Biochemist: The target is a bacterial thioredoxin-like fold domain-containing protein, with this sequence: MIIEIVGTPSPKTLLLEKTVEKALKKLKLECRIIKVNDAKIIKEYGIITLPALVIDDHIIFTGRIPMQKELLDILSGRKTAVHGWCCGGHDHDEEDDECCGGGCCK

The starting design is an 89-residue minibinder: SNAMRRRRRNLRIIIRFLRRAKRRYASEKDMADMVENLINLGEDLVEGKYPVSARDFMSNVVEVLVEYSKDQEIIREAKRLLRYVIANQ

This is the structural model for those sequences.
């Protein structure tokens, strides 16, 4: 899973970076984070409003900062496709103390 | 310089406001998490990690609170603090 944070280094972009980093830490995900802040490259994305969050070449949202819970839900939904650590986000919480095999945690 | 001292002072005032706001959101986990992220960004700015002005930071704080907060008193306080920061930059 490749996460791209698209935007110039504005307060909004920096806040998005903080929010994503905290979400990945909470989910114990090891993902490549790419900061896309070059205006020519940003133009190639066709994105009109910044900042934007892009995951595996899909634009997830533009022009806003999500709540922490929204990011956790988004990233948890993609965790089952990420190498081996499976299970949707908060439904694999430590309280369950389980690791699903081929079906992942639920 | 005097401008750098004013920026640092204003950033600390904003962070103090955010810490008060976080306590008001203790029962609203999503808002408390958002405010904590704002505090952490503010601390990076005080440390000089980014050239973002206190005005621009406070504008972003107001924008976030207007978007997500149900507490009109905190929104009014944030808008007053933005006016103060603009006047004292």
């Amino acid at each position: 899973m490749i996460i791209e944070i698209v935007g110039t280094p504005s307060p909004k972009t920096l806040l998005l970076e903080k929010t994503v980093e905290k979400a990945l830490k909470k989910l114990k995900l090891e993902c490549r984070i790419i900061k896309v802040n070059d205006a020519k490259i940003i133009k190639e994305y066709g994105i009109i409003t910044l900042p934007a969050l892009v995951i595996d070449d899909h634009i997830i949202f533009t022009g806003r900062i999500p709540m922490q819970k929204e990011l956790l839900d988004i990233l948890s939904g993609r965790k089952t496709a990420v190498h081996g650590w499976c299970c949707g986000g908060h439904d694999h919480d430590e309280e369950d103390d389980e690791c699903c095999g081929g079906g992942c945690c639920k | 310089s005097n401008a750098m001292r004013r920026r640092r002072r204003n950033l600390r005032i904003i962070i103090r406001f955010l810490r008060r706001a976080k306590r008001r959101y203790a029962s609203e986990k999503d808002m408390a998490d958002m405010v904590e992220n704002l505090i952490n960004l503010g601390e990076d700015l005080v440390e000089g990690k980014y050239p973002v002005s206190a005005r621009d930071f406070m504008s972003n704080v107001v924008e976030v609170l207007v978007e997500y907060s149900k507490d009109q008193e905190i929104i009014r306080e944030a808008k007053r603090l933005l006016r103060y920061v603009i006047a004292n930059q």

How does it sit?

Structural biologist: Its second and third helices and the connecting loop cover a nonpolar patch formed by target P11, L14, L15, I65 and M67. Polar side chains meet nearby target lysines. All structures and binding outcomes here are computational estimates, not measurements.

Biochemist: Each variant edits the best design so far, the parent. What about D30→V with L41→F?

Structural biologist: It comes out far behind in the prediction, with no reliable pose. Both sit in helix 2, where D30 grazes target M67 and K69, and L41 rests against target L14 and L15. Phenylalanine may be too bulky, but either edit could be responsible.

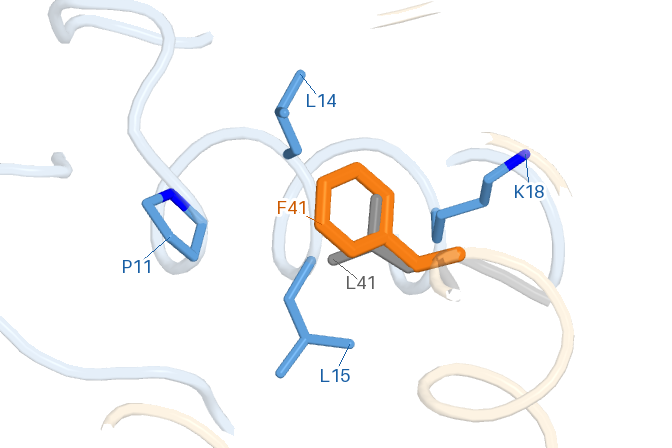
L41→F overlaid on the parent's pose near target L14 and L15, with the old side chain gray, the new orange and target residues blue. Dashes in these pictures mark polar contacts in a single prediction; some don't hold up in repeat predictions, and the text doesn't count them.

Biochemist: M31→Y and L38→K?

Structural biologist: Computed binding drops sharply, and the placement becomes uncertain. In the parent, these helix 2 residues touch target M67 and L15, respectively. Burying a charge beside L15 could be costly, as could fitting tyrosine's ring.

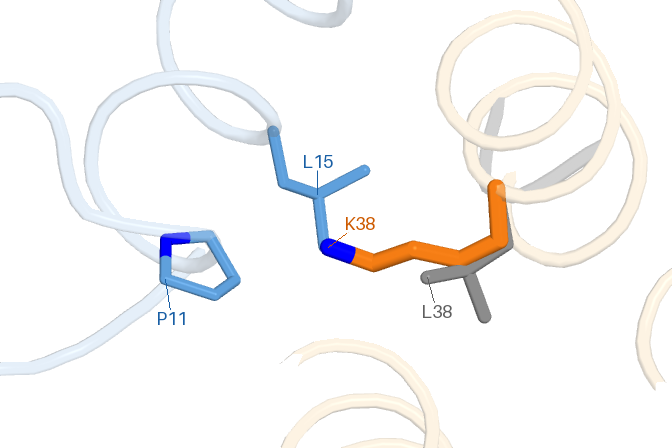
L38→K overlaid on the parent's pose beside target P11 and L15.

Biochemist: Y25→F with N60→L?

Structural biologist: This is expected to be a stronger binder and becomes the parent. Position 25, in helix 1, stays off the interface. In helix 3, leucine keeps asparagine's contacts with target P11 and K12 and adds L15. Better nonpolar packing is the likely reason, though the edits aren't separated.

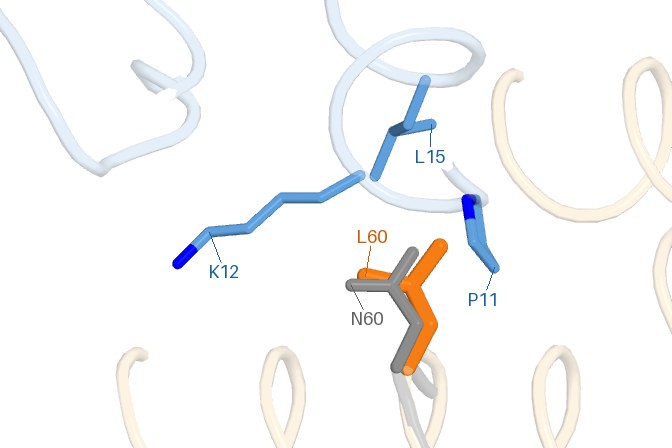
N60→L beside target P11, K12 and L15.

Biochemist: M34→F and Y68→L?

Structural biologist: The pair falls behind in the prediction. F34, in helix 2, adds target L15 to methionine's contacts with I65 and M67. In helix 3, L68 still touches target M67 but cannot make tyrosine's hydrogen bond to the target I65 backbone, a loss that may outweigh the added packing.

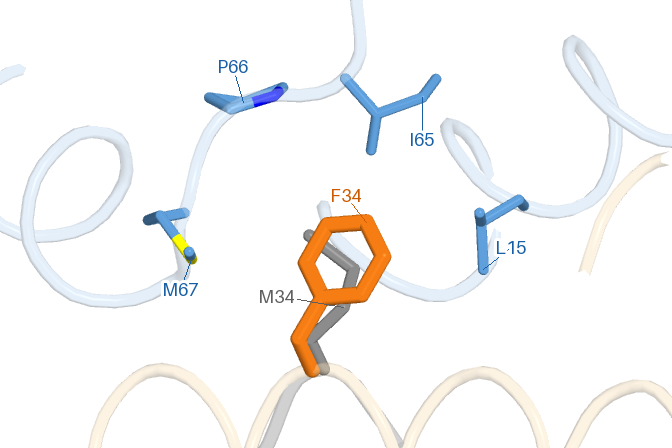
M34→F near target L15, I65 and M67.

Biochemist: E36→D with Y68→K?

Structural biologist: Computed binding goes up, and both edits join the parent. In helix 2, E36 only brushes target K22, whereas the shorter aspartate forms a salt bridge with it. K68 preserves tyrosine's bond to the target I65 backbone and its contact with M67, as suits a hydrocarbon stem with a donor tip. Either edit may contribute.

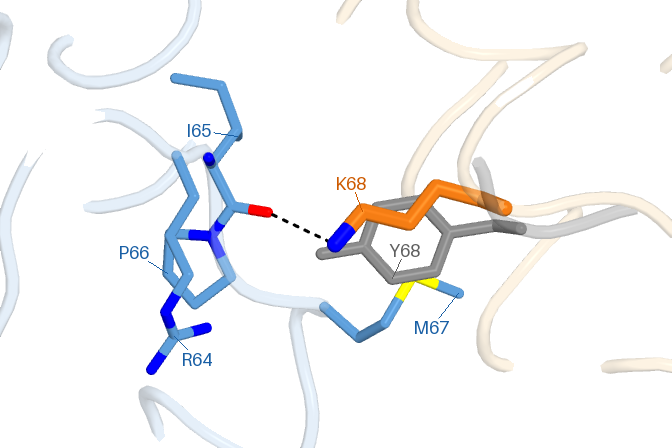
Y68→K beside target I65 and M67.

Biochemist: K70→D and E73→G?

Structural biologist: The prediction is essentially level, so the parent stays. These positions, in a loop and helix 4, make no lasting target contact before or after.

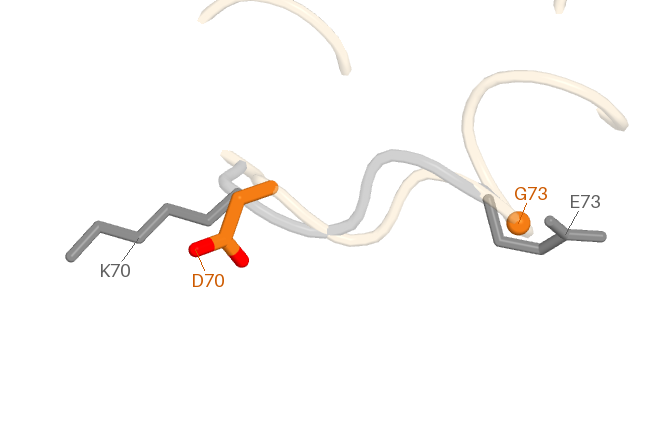
K70→D and E73→G, with no target residue close enough to draw.

Biochemist: Y50→L with D56→Y?

Structural biologist: A much weaker binder is expected. Loop position 50 still meets target L14, and position 56 in helix 3 still skims target P11. Elsewhere, binder D30 and N37 lose packing against target M67 and K22, respectively. The local contacts don't explain so large a drop.

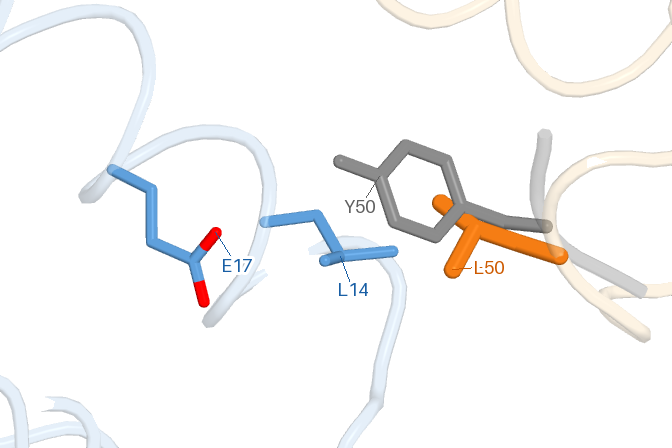
Y50→L near target L14 and E17.

Biochemist: Y50→H and E67→I?

Structural biologist: Computed binding hardly moves. Histidine retains the contact with target L14, perhaps because one flat ring can replace another. Position 67, in helix 3, stays clear of the target.

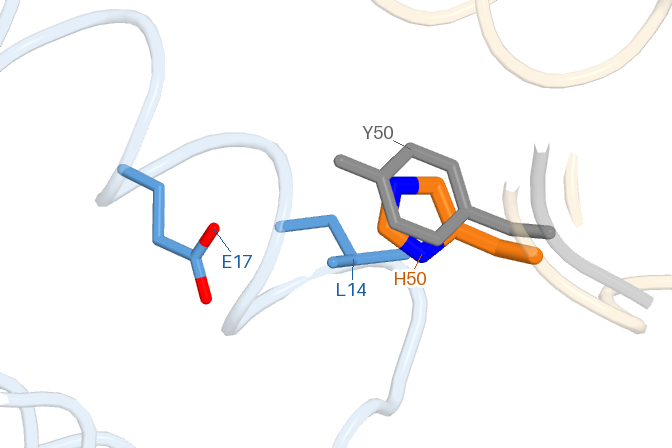
Y50→H near target L14 and E17.

Biochemist: L38→N with K68→L?

Structural biologist: It comes out behind in the prediction. N38 still touches target L15, but sets a polar amide against a nonpolar surface. L68 keeps target M67 while giving up the I65 backbone bond, and binder M34 loses M67. Both edits could hurt.

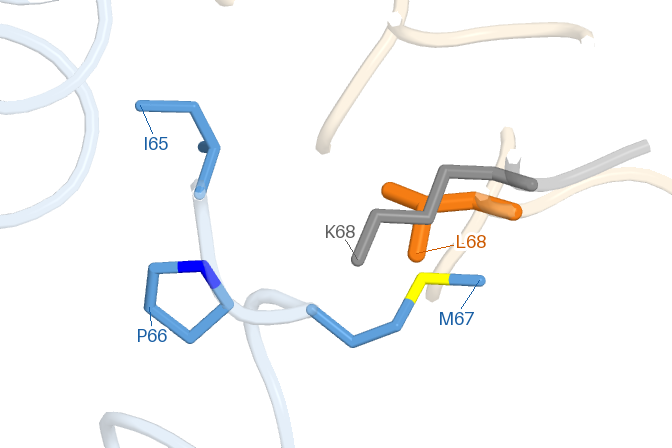
K68→L beside target I65 and M67.

Biochemist: M31→L and S59→A?

Structural biologist: Computed binding goes down. Leucine touches target M67 as methionine does, and position 59 in helix 3 has no steady partner either way. The contacts leave this unexplained.

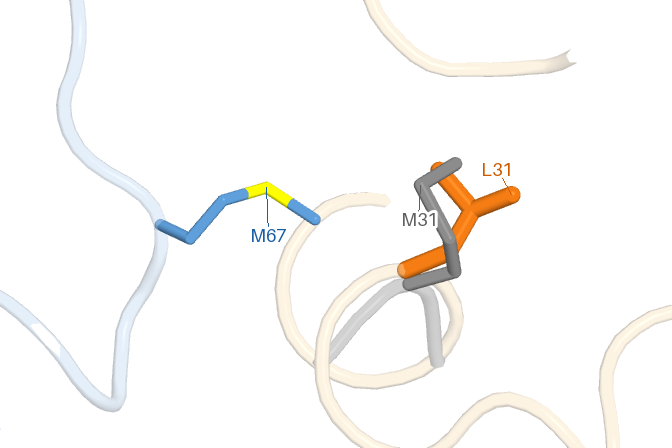
M31→L beside target M67.

Biochemist: D30→S with L41→I?

Structural biologist: The prediction puts it far behind. In this parent, D30 leans on target M67 and bonds to the K69 backbone; serine only grazes them. I41 keeps target L14 and L15 and adds K18. Binder D33 loses its salt bridge to target K26, and binder N37 its bond to target Q68, suggesting that helix 2 sits less well.

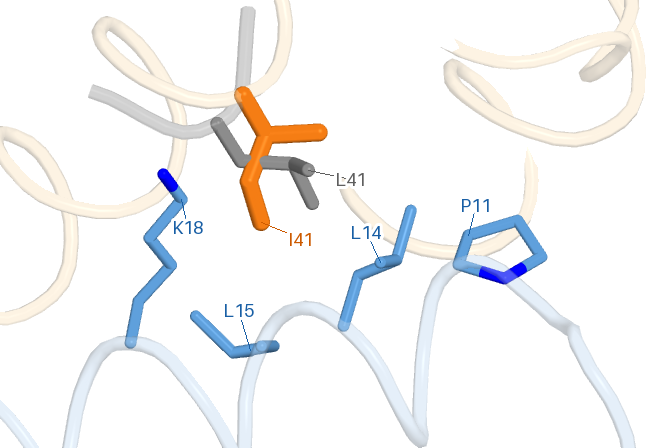
L41→I near target L14, L15 and K18.

Biochemist: D36→Q and D44→Y?

Structural biologist: Expect a weaker binder. These helix 2 aspartates form salt bridges with target K22 and K18, respectively. Q36 scarcely reaches K22, while Y44 lies against target L14 and K18. Packing apparently doesn't repay the lost charge pairing, and binder D33 also loses target K26.

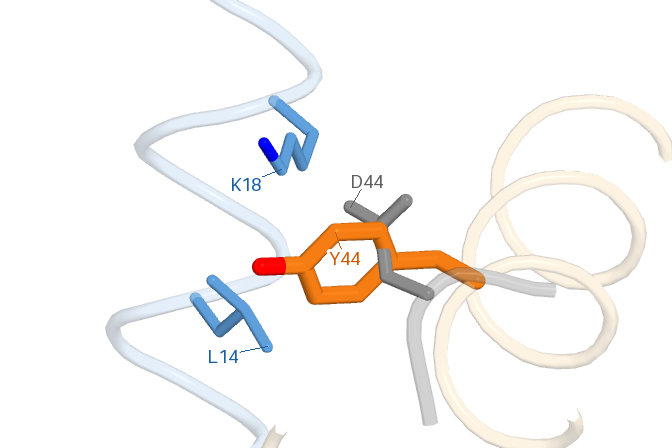
D44→Y beside target L14 and K18.

Biochemist: N37→L with L60→Y?

Structural biologist: Computed binding falls steeply, with no dependable pose. From helix 2, N37 hydrogen-bonds to target T19, K22 and Q68, which leucine's side chain cannot do. Tyrosine may also crowd L60's place among target P11, K12 and L15.

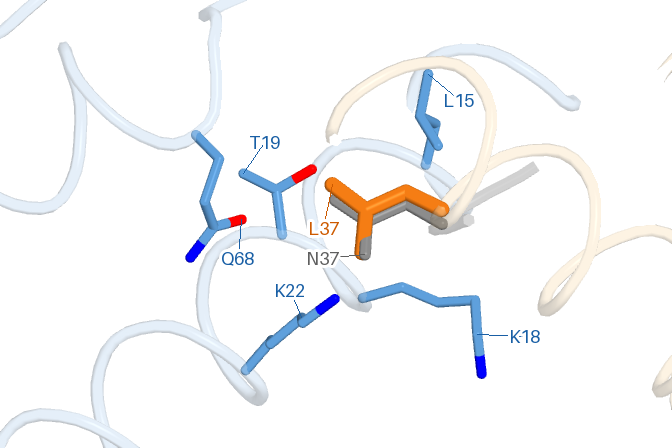
N37→L near target T19, K22 and Q68.

Biochemist: K29→R and L38→I?

Structural biologist: They about tie with the parent in the prediction. In helix 2, K29 sits near the like charge of target K26, while arginine makes no steady contact. I38 holds on to target L15, suggesting that a similarly sized nonpolar side chain serves there.

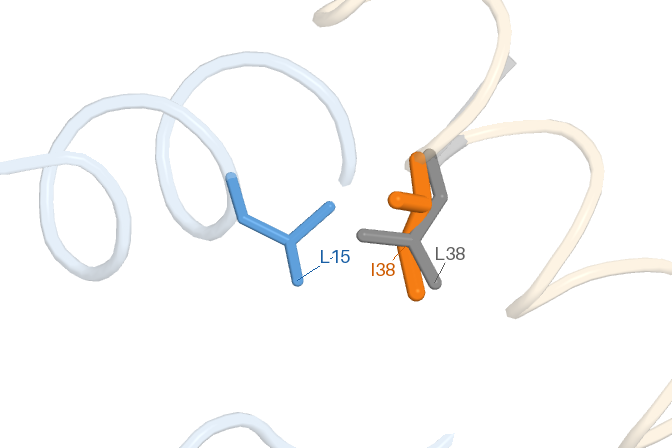
L38→I beside target L15.

Biochemist: D30→G with L60→Y?

Structural biologist: This is expected to bind far more weakly, and its pose is unresolved. Glycine removes the side chain beside target M67 and K69 and may loosen helix 2. Y60 again accompanies a large drop, consistent with crowding, though it never appears alone.

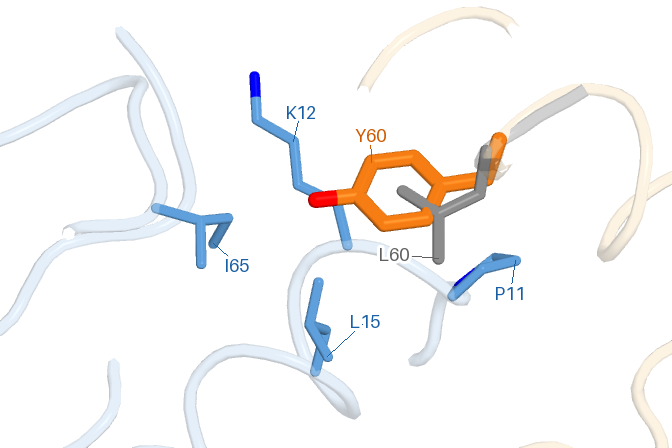
L60→Y near target P11, K12, L15 and I65.

Biochemist: E63→L and V64→S?

Structural biologist: Down goes computed binding. In helix 3, L63 forfeits glutamate's salt bridge with target K12, while position 64 still just brushes target L15. Binder K68 also loses its bond to the target I65 backbone. Those polar losses plausibly explain it.

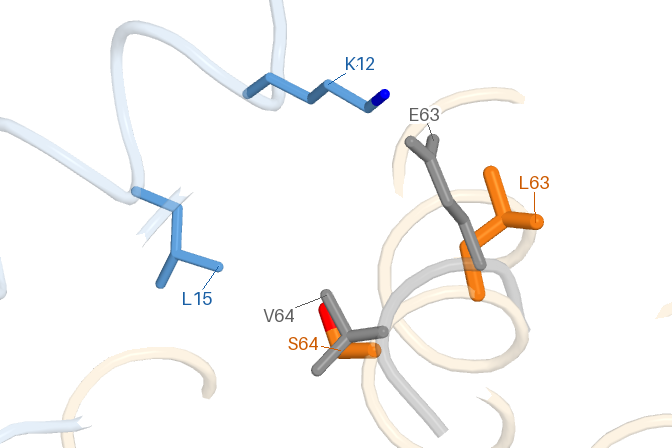
E63→L and V64→S near target K12 and L15.

Biochemist: M31→I with M34→I?

Structural biologist: Predicted binding is about unchanged. I31 loses target M67, and I34 keeps M67 but loses target I65. Binder D33 switches its salt bridge from target K26 to K22 and gains a bond to target Q68, which may compensate.

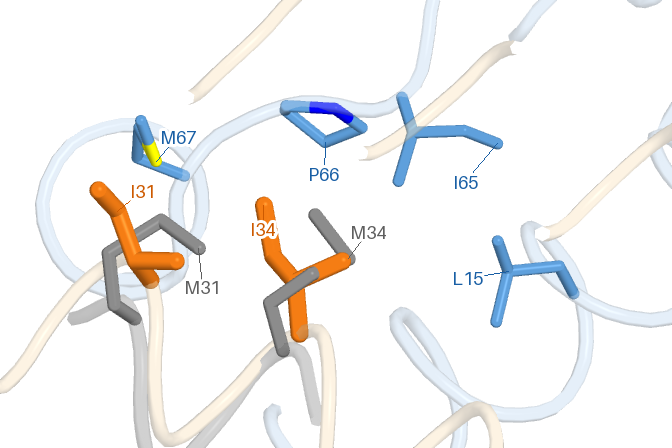
M34→I and M31→I near target I65 and M67.

Biochemist: D56→E and K68→L?

Structural biologist: The variant trails in the prediction. Either acid at 56 only skims target P11. L68 again lacks the target I65 backbone bond, and binder M34 loses target M67. Every variant with L68 falls behind, which suggests that bond matters.

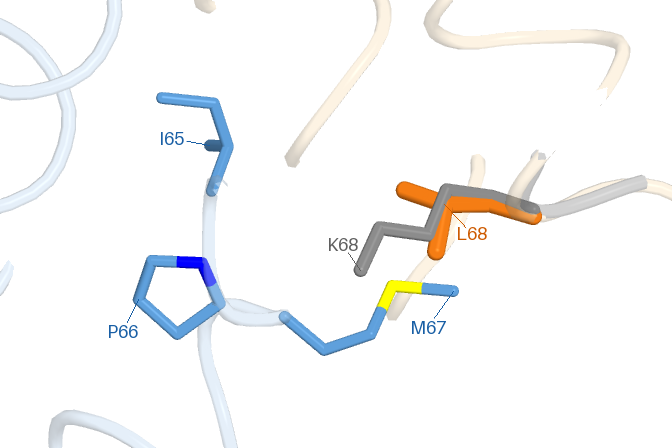
K68→L beside target I65 and M67.

Biochemist: D33→I with L41→R?

Structural biologist: Computed binding plunges, leaving no trustworthy pose. Isoleucine cannot replace the salt bridge from D33, in helix 2, to target K26. Arginine brings a charge to target L14 and L15, near the positive K18. Either could be disruptive.

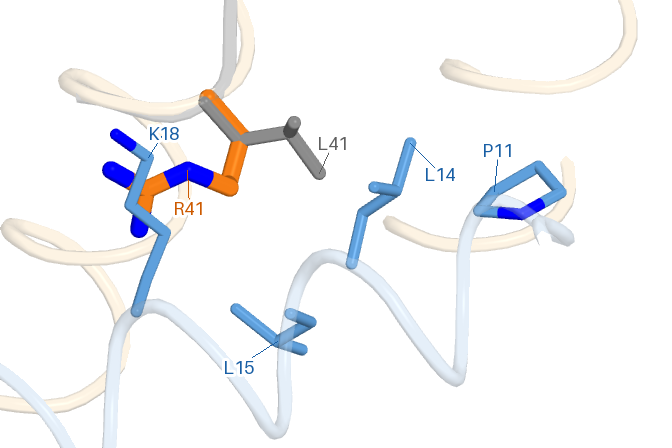
L41→R overlaid on the parent's pose near target L14, L15 and K18.

Biochemist: Which design is best overall?

Structural biologist: The parent carrying Y25→F, E36→D, N60→L and Y68→K, which comes out ahead of the start with a confidently predicted interface: SNAMRRRRRNLRIIIRFLRRAKRRFASEKDMADMVDNLINLGEDLVEGKYPVSARDFMSLVVEVLVEKSKDQEIIREAKRLLRYVIANQ

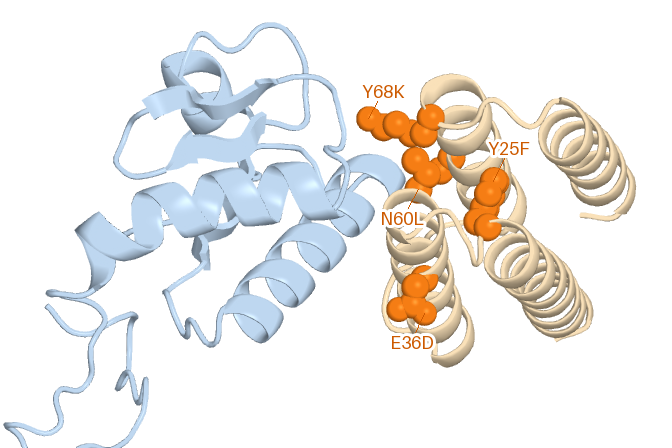
The final complex, with the target pale blue, the binder pale orange and side chains differing from the start as orange spheres.

Biochemist: What does this target want from a binder?

Structural biologist: The predictions favor medium-sized nonpolar side chains over target P11, L14 and L15: leucine at binder 41 and 60, and leucine or isoleucine at 38. Binder M31 and M34 cover target M67, although paired isoleucines are tolerated, and a ring at 50 suits target L14.

Around that core, they favor acids at binder 33, 36, 44 and 63, facing target K26, K22, K18 and K12, respectively. Hydrogen bonds come from binder N37, from D30 to the target K69 backbone, and from a donor at 68 to the target I65 backbone.

They disfavor charge or large rings at 38, 41 or 60 wherever tried, even isoleucine at 41, and stripping away those polar partners. Because the edits come in pairs, each single-position preference remains an inference.